# A nanobody against a dinitrogenase iron-molybdenum cofactor biosynthesis protein

A tryptophan on a helix marks this site, with methionines, a phenylalanine and several glutamates nearby. The target is a dinitrogenase iron-molybdenum cofactor biosynthesis protein from Euryarchaeota, possibly just one domain of it, and the binder is a nanobody. All structures and outcomes here are computer predictions, and none has been tested by experiment.

Target sequence: MRIGIPVMDKNGYESIIGQHFGRVPYFAIVDMEKKDISFIDNTSEHFGGMGKPPELLRSNDVEIMLCSALGPKAIQLFESYGIEIFVGASGTVRNTMEQWKNGNLREATDANACKEHRH

Starting nanobody: QVQLVESGGGLVQAGDSLTLSCAASGRTISLYTVGWFRQHPGKEREFVASIVMFEGSTYYADSVKGRFTISRDDVKNMVYLQMNSLKPEDTAVYYCAAGRALNPNLPEEKYAYWGQGTQVTVSS

Folding the sequences together gives this model.
């Protein structure tokens, strides 16, 4: 099981998370079984290749993305690739992993949308 | 979306054993912490035991430690509570709950999904 985190640098667990998944230079990849961290370049979005960050993450077997914020259309897109989204992350990869493990990030899904406020 | 259903409650005598089951559906719970809570008549709900589904670490309330054992079958999406040496003080409604975390010390307010409860009554 692999976790993707948008980051601004390649500094292991001390890498700083980025605010916009489509504008970060890298994704950190945390492998929960192997207990290691690696990095991939975010080469996909602006040049027409395989296109989009969800495709890039899925081709690297990422099942979960942890990030600061994500809009509803982006949530739907990641979910269509089978990638679960957690929001509210801050600081480093280390901080973000601790937040997630302790249940301090919020899962962002269509199922979590408040139905009473859709009028 | 996770749905939880408890089973295995009933009326037993002091000193008896009983196994509660919690069946999860809707999605796999491999990245959840599952806990058992209980509510005695007229009291607030209290923590009993928890297990992290991914790696199997557990935590127990002092009042049940050594008597109760929590276990899992993550292939079947099941959690069990083996209750031995039951006492009248164990009489309660028992709830299964799940929170998206990898921490056996997960606070009660972080458990997002709850079952309907199963009654355990221990007579003297």
């Amino acid at each position: 099981m692999r976790i993707g985190i948008p980051v601004m640098d390649k500094n292991g667990y001390e890498s700083i998370i980025g605010q916009h998944f489509g504008r970060v230079p890298y994704f950190a990849i945390v492998d929960m079984e192997k207990k290691d961290i690696s990095f991939i370049d975010n080469t996909s979005e602006h040049f027409g290749g395989m296109g989009k960050p969800p495709e890039l993450l899925r081709s690297n077997d990422v099942e979960i993305m942890l990030c600061s914020a994500l809009g509803p259309k982006a949530i739907q897109l990641f979910e269509s690739y089978g990638i679960e989204i957690f929001v509210g992350a801050s600081g480093t990869v280390r901080n973000t992993m601790e937040q997630w493990k302790n249940g301090n990030l919020r899962e962002a899904t269509d199922a979590n949308a408040c139905k009473e406020h859709r009028h | 979306q996770v749905q939880l259903v408890e089973s295995g409650g009933g009326l037993v005598q002091a000193g008896d054993s009983l196994t509660l089951s919690c069946a999860a559906s809707g999605r796999t719970i491999s990245l959840y912490t599952v806990g058992w809570f209980r509510q005695h008549p007229g009291k607030e709900r209290e923590f009993v035991a928890s297990i992290v589904m991914f790696e199997g670490s557990t935590y127990y309330a002092d009042s049940v430690k050594g008597r109760f054992t929590i276990s899992r079958d993550d292939v079947k999406n099941m959690v069990y509570l083996q209750m031995n040496s039951l006492k009248p003080e164990d009489t309660a409604v028992y709830y299964c709950a799940a929170g998206r975390a990898l921490n056996p010390n997960l606070p009660e307010e972080k458990y997002a999904y709850w079952g309907q409860g199963t009654q355990v009554t221990v007579s003297s």

Numbering runs sequentially along each chain, without an antibody scheme. Every mutation is in the binder, and each round is compared with the baseline, the best design so far.

## CDR3 and the neighbouring loops

Round 1. What do R27K, R100K, L102E and N103Y do together? Both arginines form salt bridges with target E84 and E107, and R100 also lies against F86. Binder L102 packs on target W100 and K101, while binder N103 hydrogen-bonds to target N102.

Result: Predicted affinity falls sharply, and the model finds no reliable binding pose. A charge beside the tryptophan may be costly, but no mutation can be singled out.

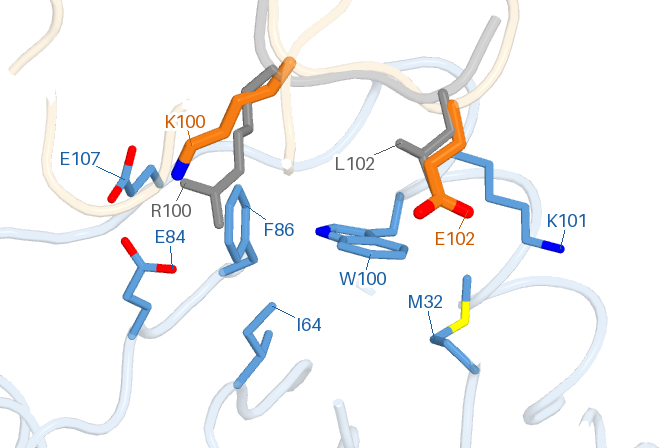
R100K and L102E overlaid on the baseline pose near target E84, W100 and E107, with old side chains gray, new ones orange and target residues blue. The close-ups each come from a single predicted structure, whose polar contacts are dashed; the discussion ignores those that don't recur across predictions.

Round 2. What about R27N, F54D, R100N and K110S? Besides the arginines, these replace binder F54, which rests on target M32, and K110, which hydrogen-bonds to target G103 and N104.

Result: The modelled interface deteriorates severely, leaving the pose uncertain. Losing positive charge while adding an aspartate may suit this acidic site poorly.

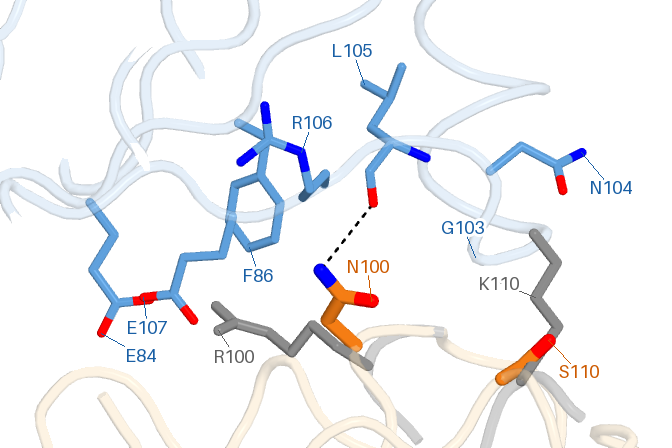
R100N and K110S near target E84, F86, N104 and E107.

Round 3. How do R27Y, R100Y, N103L and K110Y fare? The old side chains supply salt bridges to target E84 and E107 and hydrogen bonds to target N102, G103 and N104.

Result: Predicted binding is greatly reduced, with no dependable pose. The bulkier or less polar replacements may not make up for those bonds.

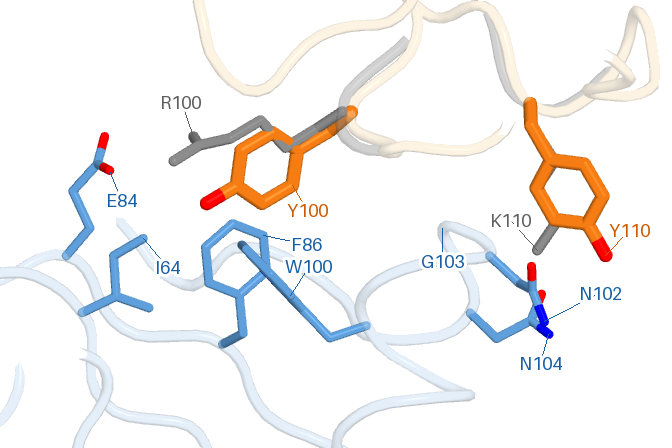
R100Y and K110Y overlaid on the baseline pose near target E84, F86 and N104.

Round 4. What does L102F do alone? The leucine packs on target W100 and K101 and makes a backbone hydrogen bond with K101.

Result: It is predicted to be very harmful, and the binder has no clear placement. A rigid ring may fit badly in this version of the interface, though the contacts give no explanation.

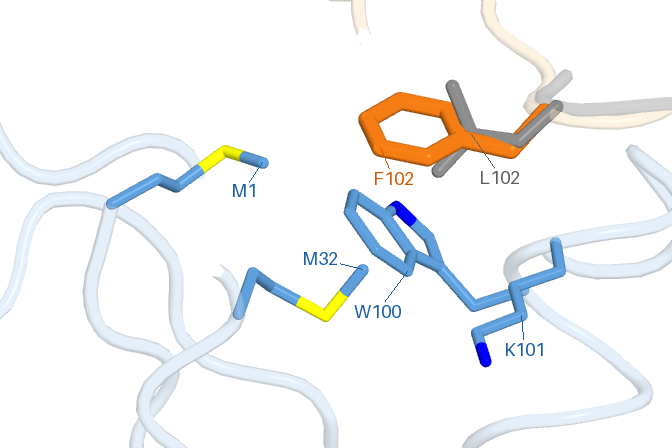
L102F near target M32, W100 and K101.

Round 5. What if L102F comes with N103D? The leucine sits on target W100 and K101, and the asparagine bonds to target N102.

Result: Predicted affinity decreases steeply and the pose is again unresolved. L102F does this alone, so the aspartate's own effect is unknown.

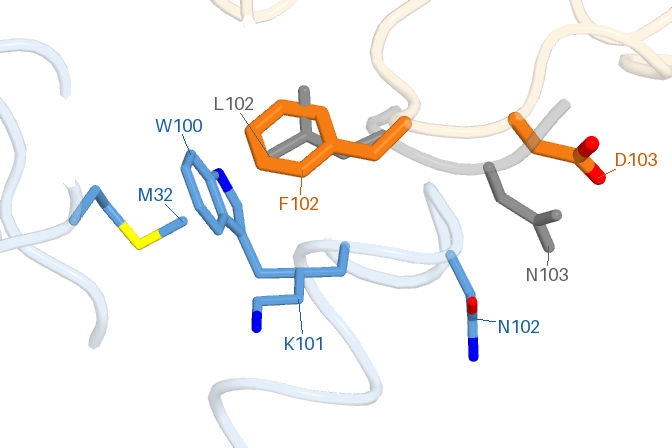
L102F and N103D near target W100, K101 and N102.

## The loops around the tryptophan

Round 6. What follows from L31I, Y32E, F54Y and K110E? Binder L31 touches target M1 and W100, and Y32 has no steady partner. Binder F54 meets target M32, and K110 bonds to target G103 and N104.

Result: The modelled interface deteriorates badly, without a trustworthy pose. The added glutamates may be repelled by the target's own.

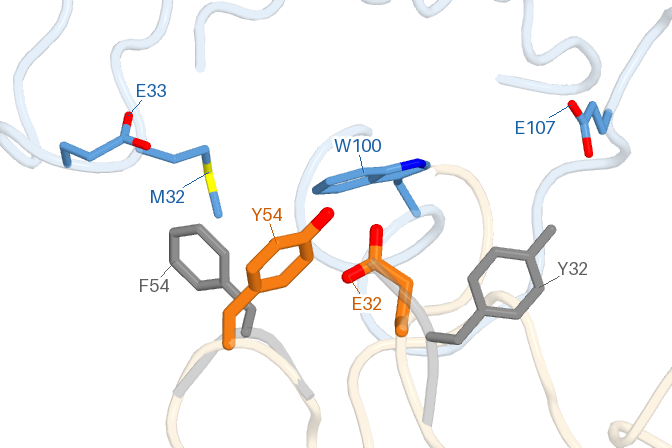
F54Y and Y32E overlaid on the baseline pose near target M32, W100 and E107.

Round 7. How does the site respond to R100W and A101W? The arginine engages target E84, F86 and E107, while the alanine only grazes target residues W100 to G103.

Result: Predicted affinity falls a long way, and no convincing pose emerges. Adjacent tryptophans may be too bulky here.

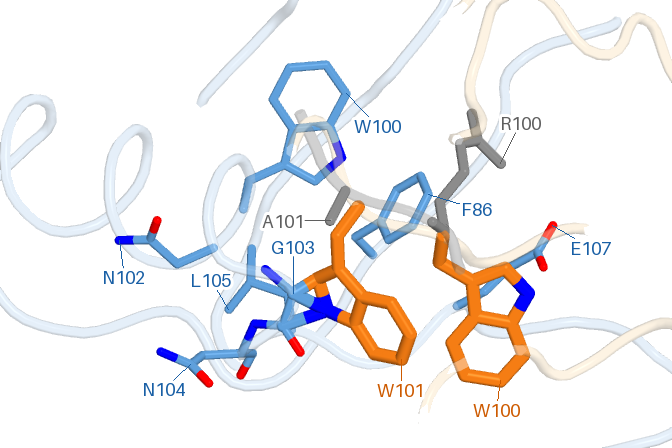
R100W and A101W near target F86, W100 and E107.

Round 8. What about R100K, A101Q, L102Q and K110T? These alter the salt bridges to target E84 and E107, the contacts around target W100 and K101, and the bonds to target G103 and N104.

Result: The set is predicted to be strongly harmful, with placement uncertain. Glutamine may cover the tryptophan less well than leucine, but this is not isolated.

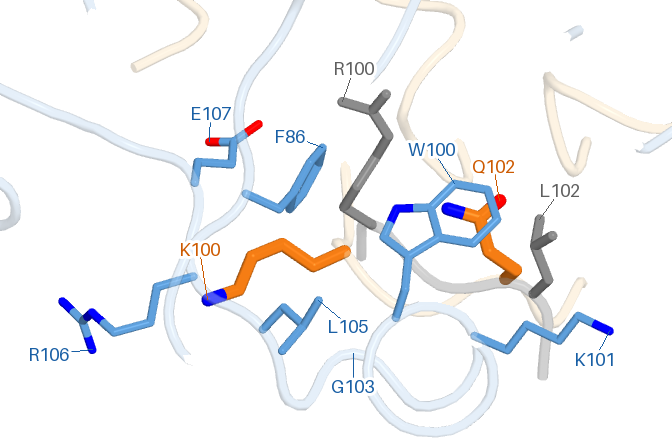
R100K and L102Q near target F86, W100 and K101.

Round 9. What do R27D, L31K, Y32R and F54Y bring? Binder R27 pairs with target E84 and E107, L31 and F54 touch target M1, W100 and M32, and Y32 lacks a steady contact.

Result: Predicted binding is much reduced, with no reliable pose. An aspartate facing glutamates and a lysine on a nonpolar patch are both plausible causes.

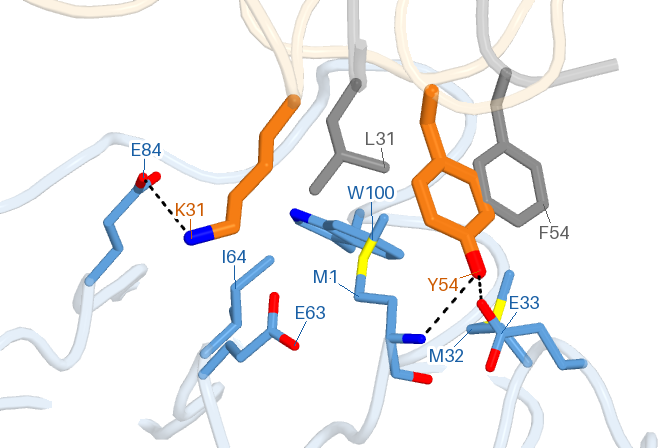
L31K and F54Y near target M1, M32 and W100.

Round 10. What happens with L31I and L102A? Both leucines touch target W100, with L31 also reaching target M1 and L102 reaching K101.

Result: Predicted affinity decreases greatly, and the pose is unsettled. Alanine probably leaves the tryptophan less well covered.

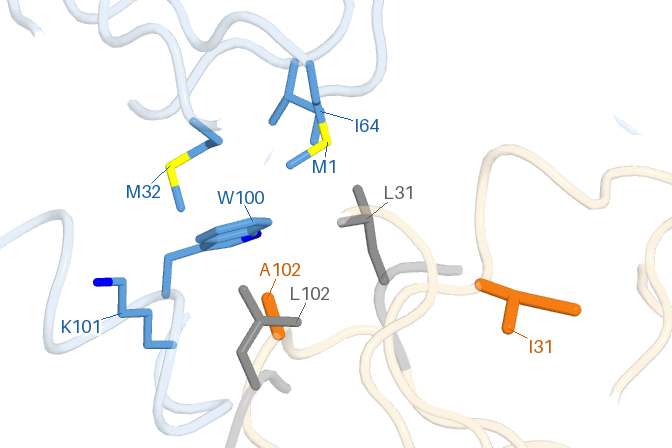
L102A and L31I near target M1, W100 and K101.

Round 11. And L31V with L106T? Binder L31 lies on target M1 and W100, while L106 just brushes target N102.

Result: The modelled interface deteriorates markedly and has no dependable pose. The contacts do not explain why, and the starting design remains the baseline.

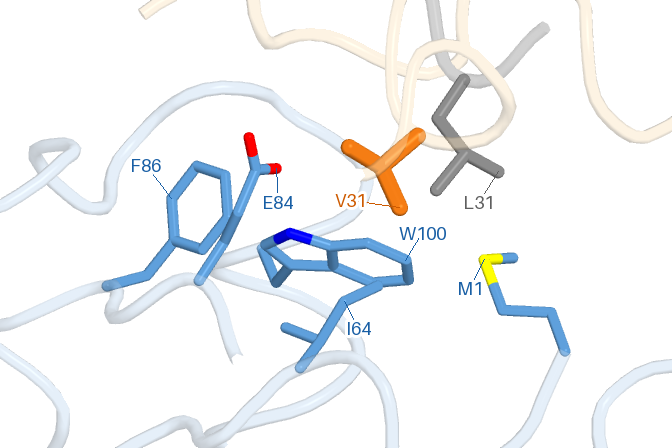
L31V near target M1, F86 and W100.

## Positions facing the phenylalanine

Round 12. What do E55D and R100I do? Binder E55 has no steady partner, while R100 bridges to target E84 and E107 and packs on F86.

Result: Predicted affinity rises, and both mutations enter the baseline. Binder I100 packs on target F86, R106 and E107, while D55 stays free. Binder R27 and T28 gain contacts with target E84, although hydrogen bonds to target N102 and G103 are lost. A compact nonpolar side chain probably suits F86, but the pair is not tested apart.

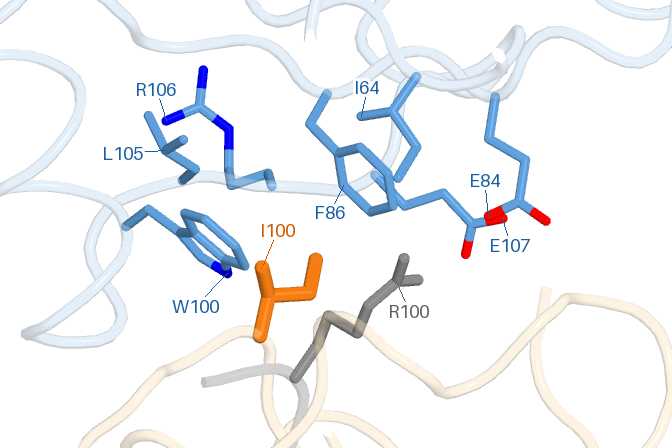
R100I near target F86, R106 and E107.

Round 13. How do L31I and K110T fare? Binder L31 now packs on target M1, I64, F86 and W100, with a backbone hydrogen bond to W100. Binder K110 bonds to target N104.

Result: Predicted binding is improved, and both are kept. Binder I31 preserves the leucine's contacts, T110 loses the hydrogen bond, and L106 settles against target N102. These shifts do not clearly explain the gain. Both mutations appeared in unfavorable sets earlier, so a set's outcome need not apply to each member.

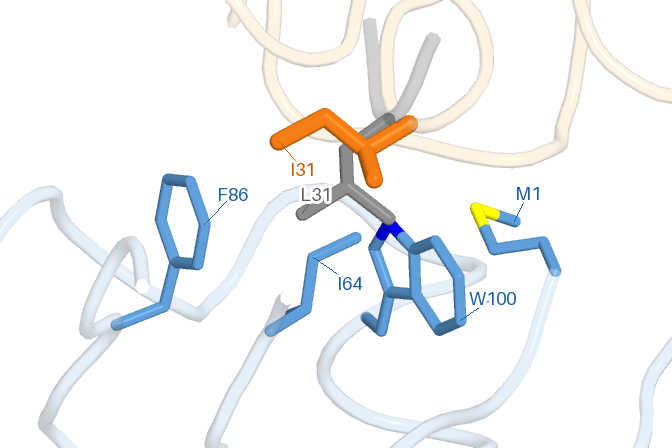
L31I near target M1, I64, F86 and W100.

Round 14. What does I31G do? The isoleucine touches target M1, I64, F86 and W100 and bonds to W100 through the backbone.

Result: The modelled interface improves, and glycine is carried forward. The packing disappears but the backbone bond survives, and binder Y32 now lies on target F86. Glycine may give the loop room or flexibility to seat that ring.

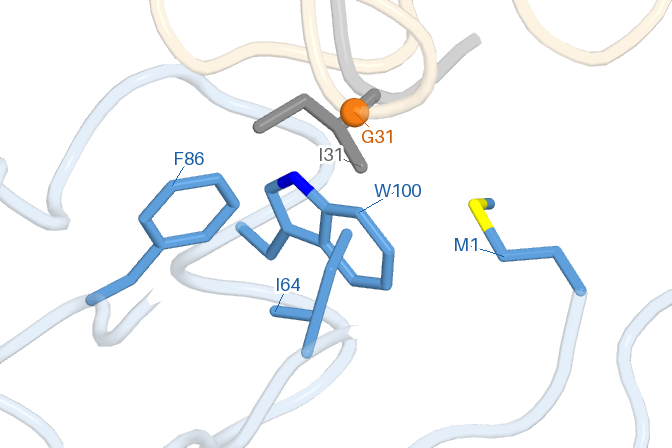
I31G near target M1, I64, F86 and W100.

## The methionines and the acidic rim

Round 15. What comes of T28S, S30R, L102Y and T110K? Binder T28 makes a backbone bond with target E84, and L102 packs on target W100 and K101. Binder S30 only skims target M1 and E63, as T110 does target G103.

Result: Predicted affinity increases, and all four join the baseline. Binder S28 keeps its bond, R30 forms a salt bridge with target E63, and K110 regains target N104. Binder Y102 extends its packing to target M32 and M97 and hydrogen-bonds to the M97 backbone. The hydroxyl or the altered surroundings may explain the contrast with L102F, though the credit here is shared.

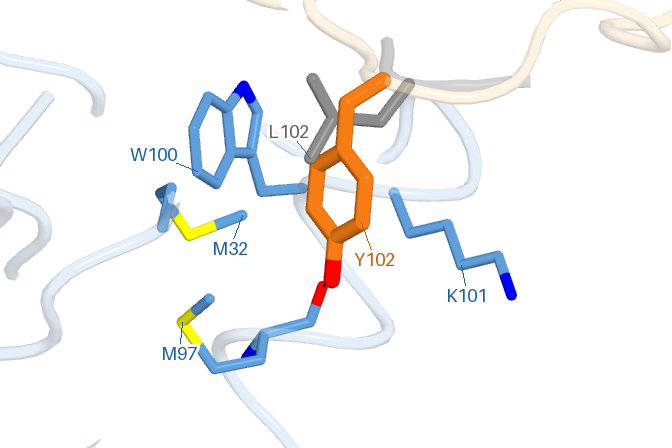
L102Y near target M32, M97, W100 and K101.

Round 16. What about S28T and I100V? Binder S28 has the backbone bond with target E84. Binder I100 packs on target F86, L105, R106 and E107 and makes a backbone bond with G103.

Result: Predicted binding is essentially unchanged, and the baseline stays. Binder T28 keeps its bond, while V100 loses target E107 and G103. New hydrogen bonds to target K101 and N102 may compensate.

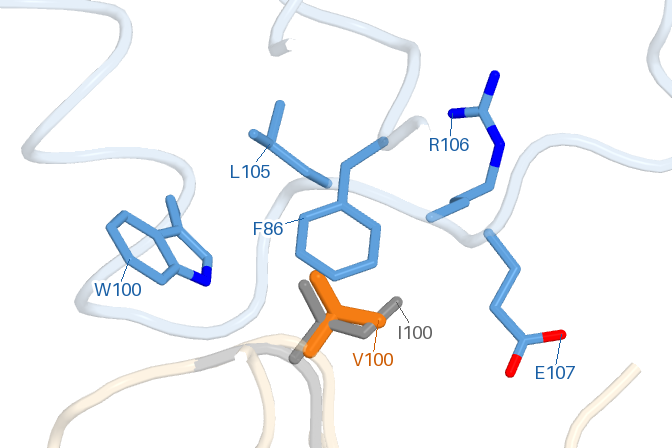
I100V near target F86, L105 and R106.

Round 17. What do S28R, R30Q, Y32R and Y113V do? Binder S28 bonds to target E84, and R30 contacts target M1 and E63. Both tyrosines touch target E107, with Y32 also on F86.

Result: Predicted affinity falls steeply, with no reliable pose, and the set is dropped. Removing both rings along with the salt bridge probably costs too much.

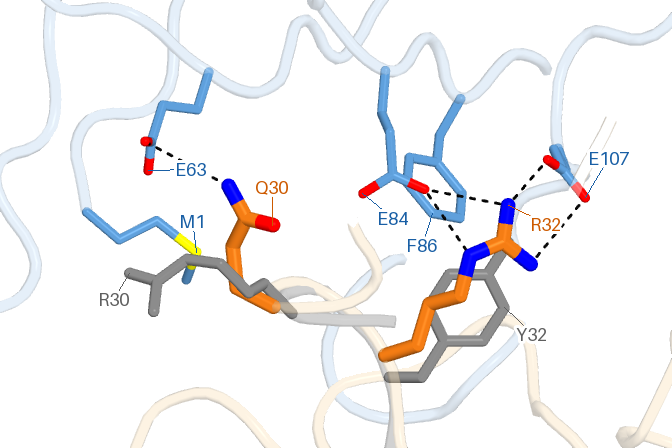
Y32R and R30Q near target E63, F86 and E107.

Round 18. What does R27K do alone? The arginine pairs with target E79 and E107, packs on E84 and bonds to the A108 backbone.

Result: It is predicted to be harmless but is not adopted. Lysine keeps the salt bridges and the A108 bond, while binder Y113 replaces Y32 in hydrogen-bonding to target E107. Positive charge seems to be what matters here.

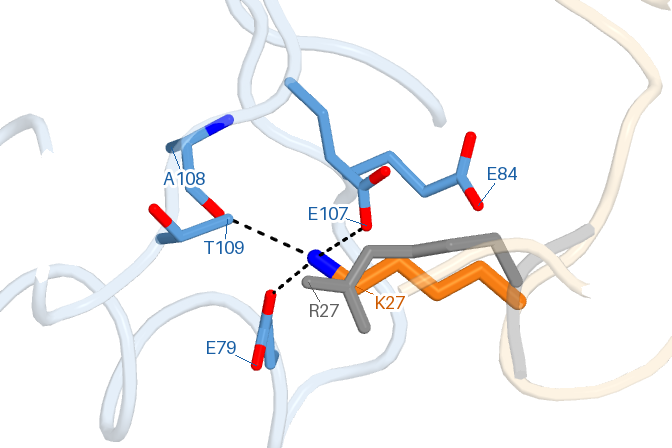
R27K near target E79, E107 and A108.

## The whole interface

The best design comes from round 15 and carries T28S, S30R, L31G, E55D, R100I and L102Y. Its modelled interface is confident, and predicted binding is greatly improved over the start.

Final nanobody: QVQLVESGGGLVQAGDSLTLSCAASGRSIRGYTVGWFRQHPGKEREFVASIVMFDGSTYYADSVKGRFTISRDDVKNMVYLQMNSLKPEDTAVYYCAAGIAYNPNLPEEKYAYWGQGTQVTVSS

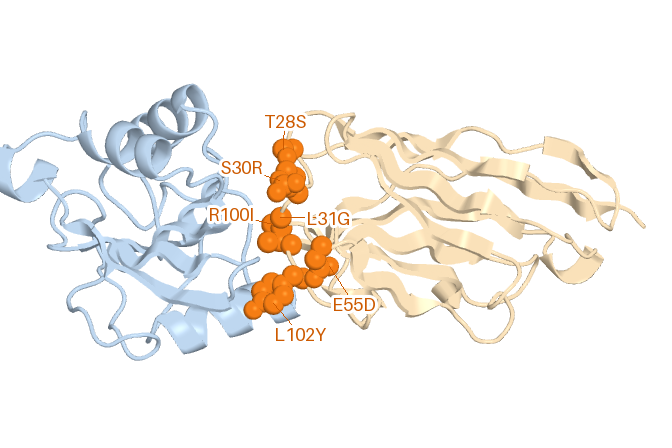
The final complex, with the target pale blue, the binder pale orange and side chains that differ from the start as orange spheres.

The predictions favor a nonpolar core with positive charges at its rim. In the core, binder position 100 suits isoleucine or valine against target F86, and glycine at 31 accompanies binder Y32 packing on the same ring. Binder Y102 covers target M32, M97 and W100, with binder F54 on the target's M1 and M32.

At the rim, the models favor arginine or lysine at binder 27 for target E79 and E107, and serine or threonine at 28 beside target E84. Binder R30 pairs with target E63 and binder K110 bonds to target N104, though neither is tested alone.

The predictions argue against phenylalanine at binder 102, at least in the starting design. More tentatively, since these come only from combined mutations, they disfavor new acidic residues near the target's glutamates, large rings at binder 100 and 101, alanine, glutamine or glutamate at 102, and losing the tyrosines at 32 and 113.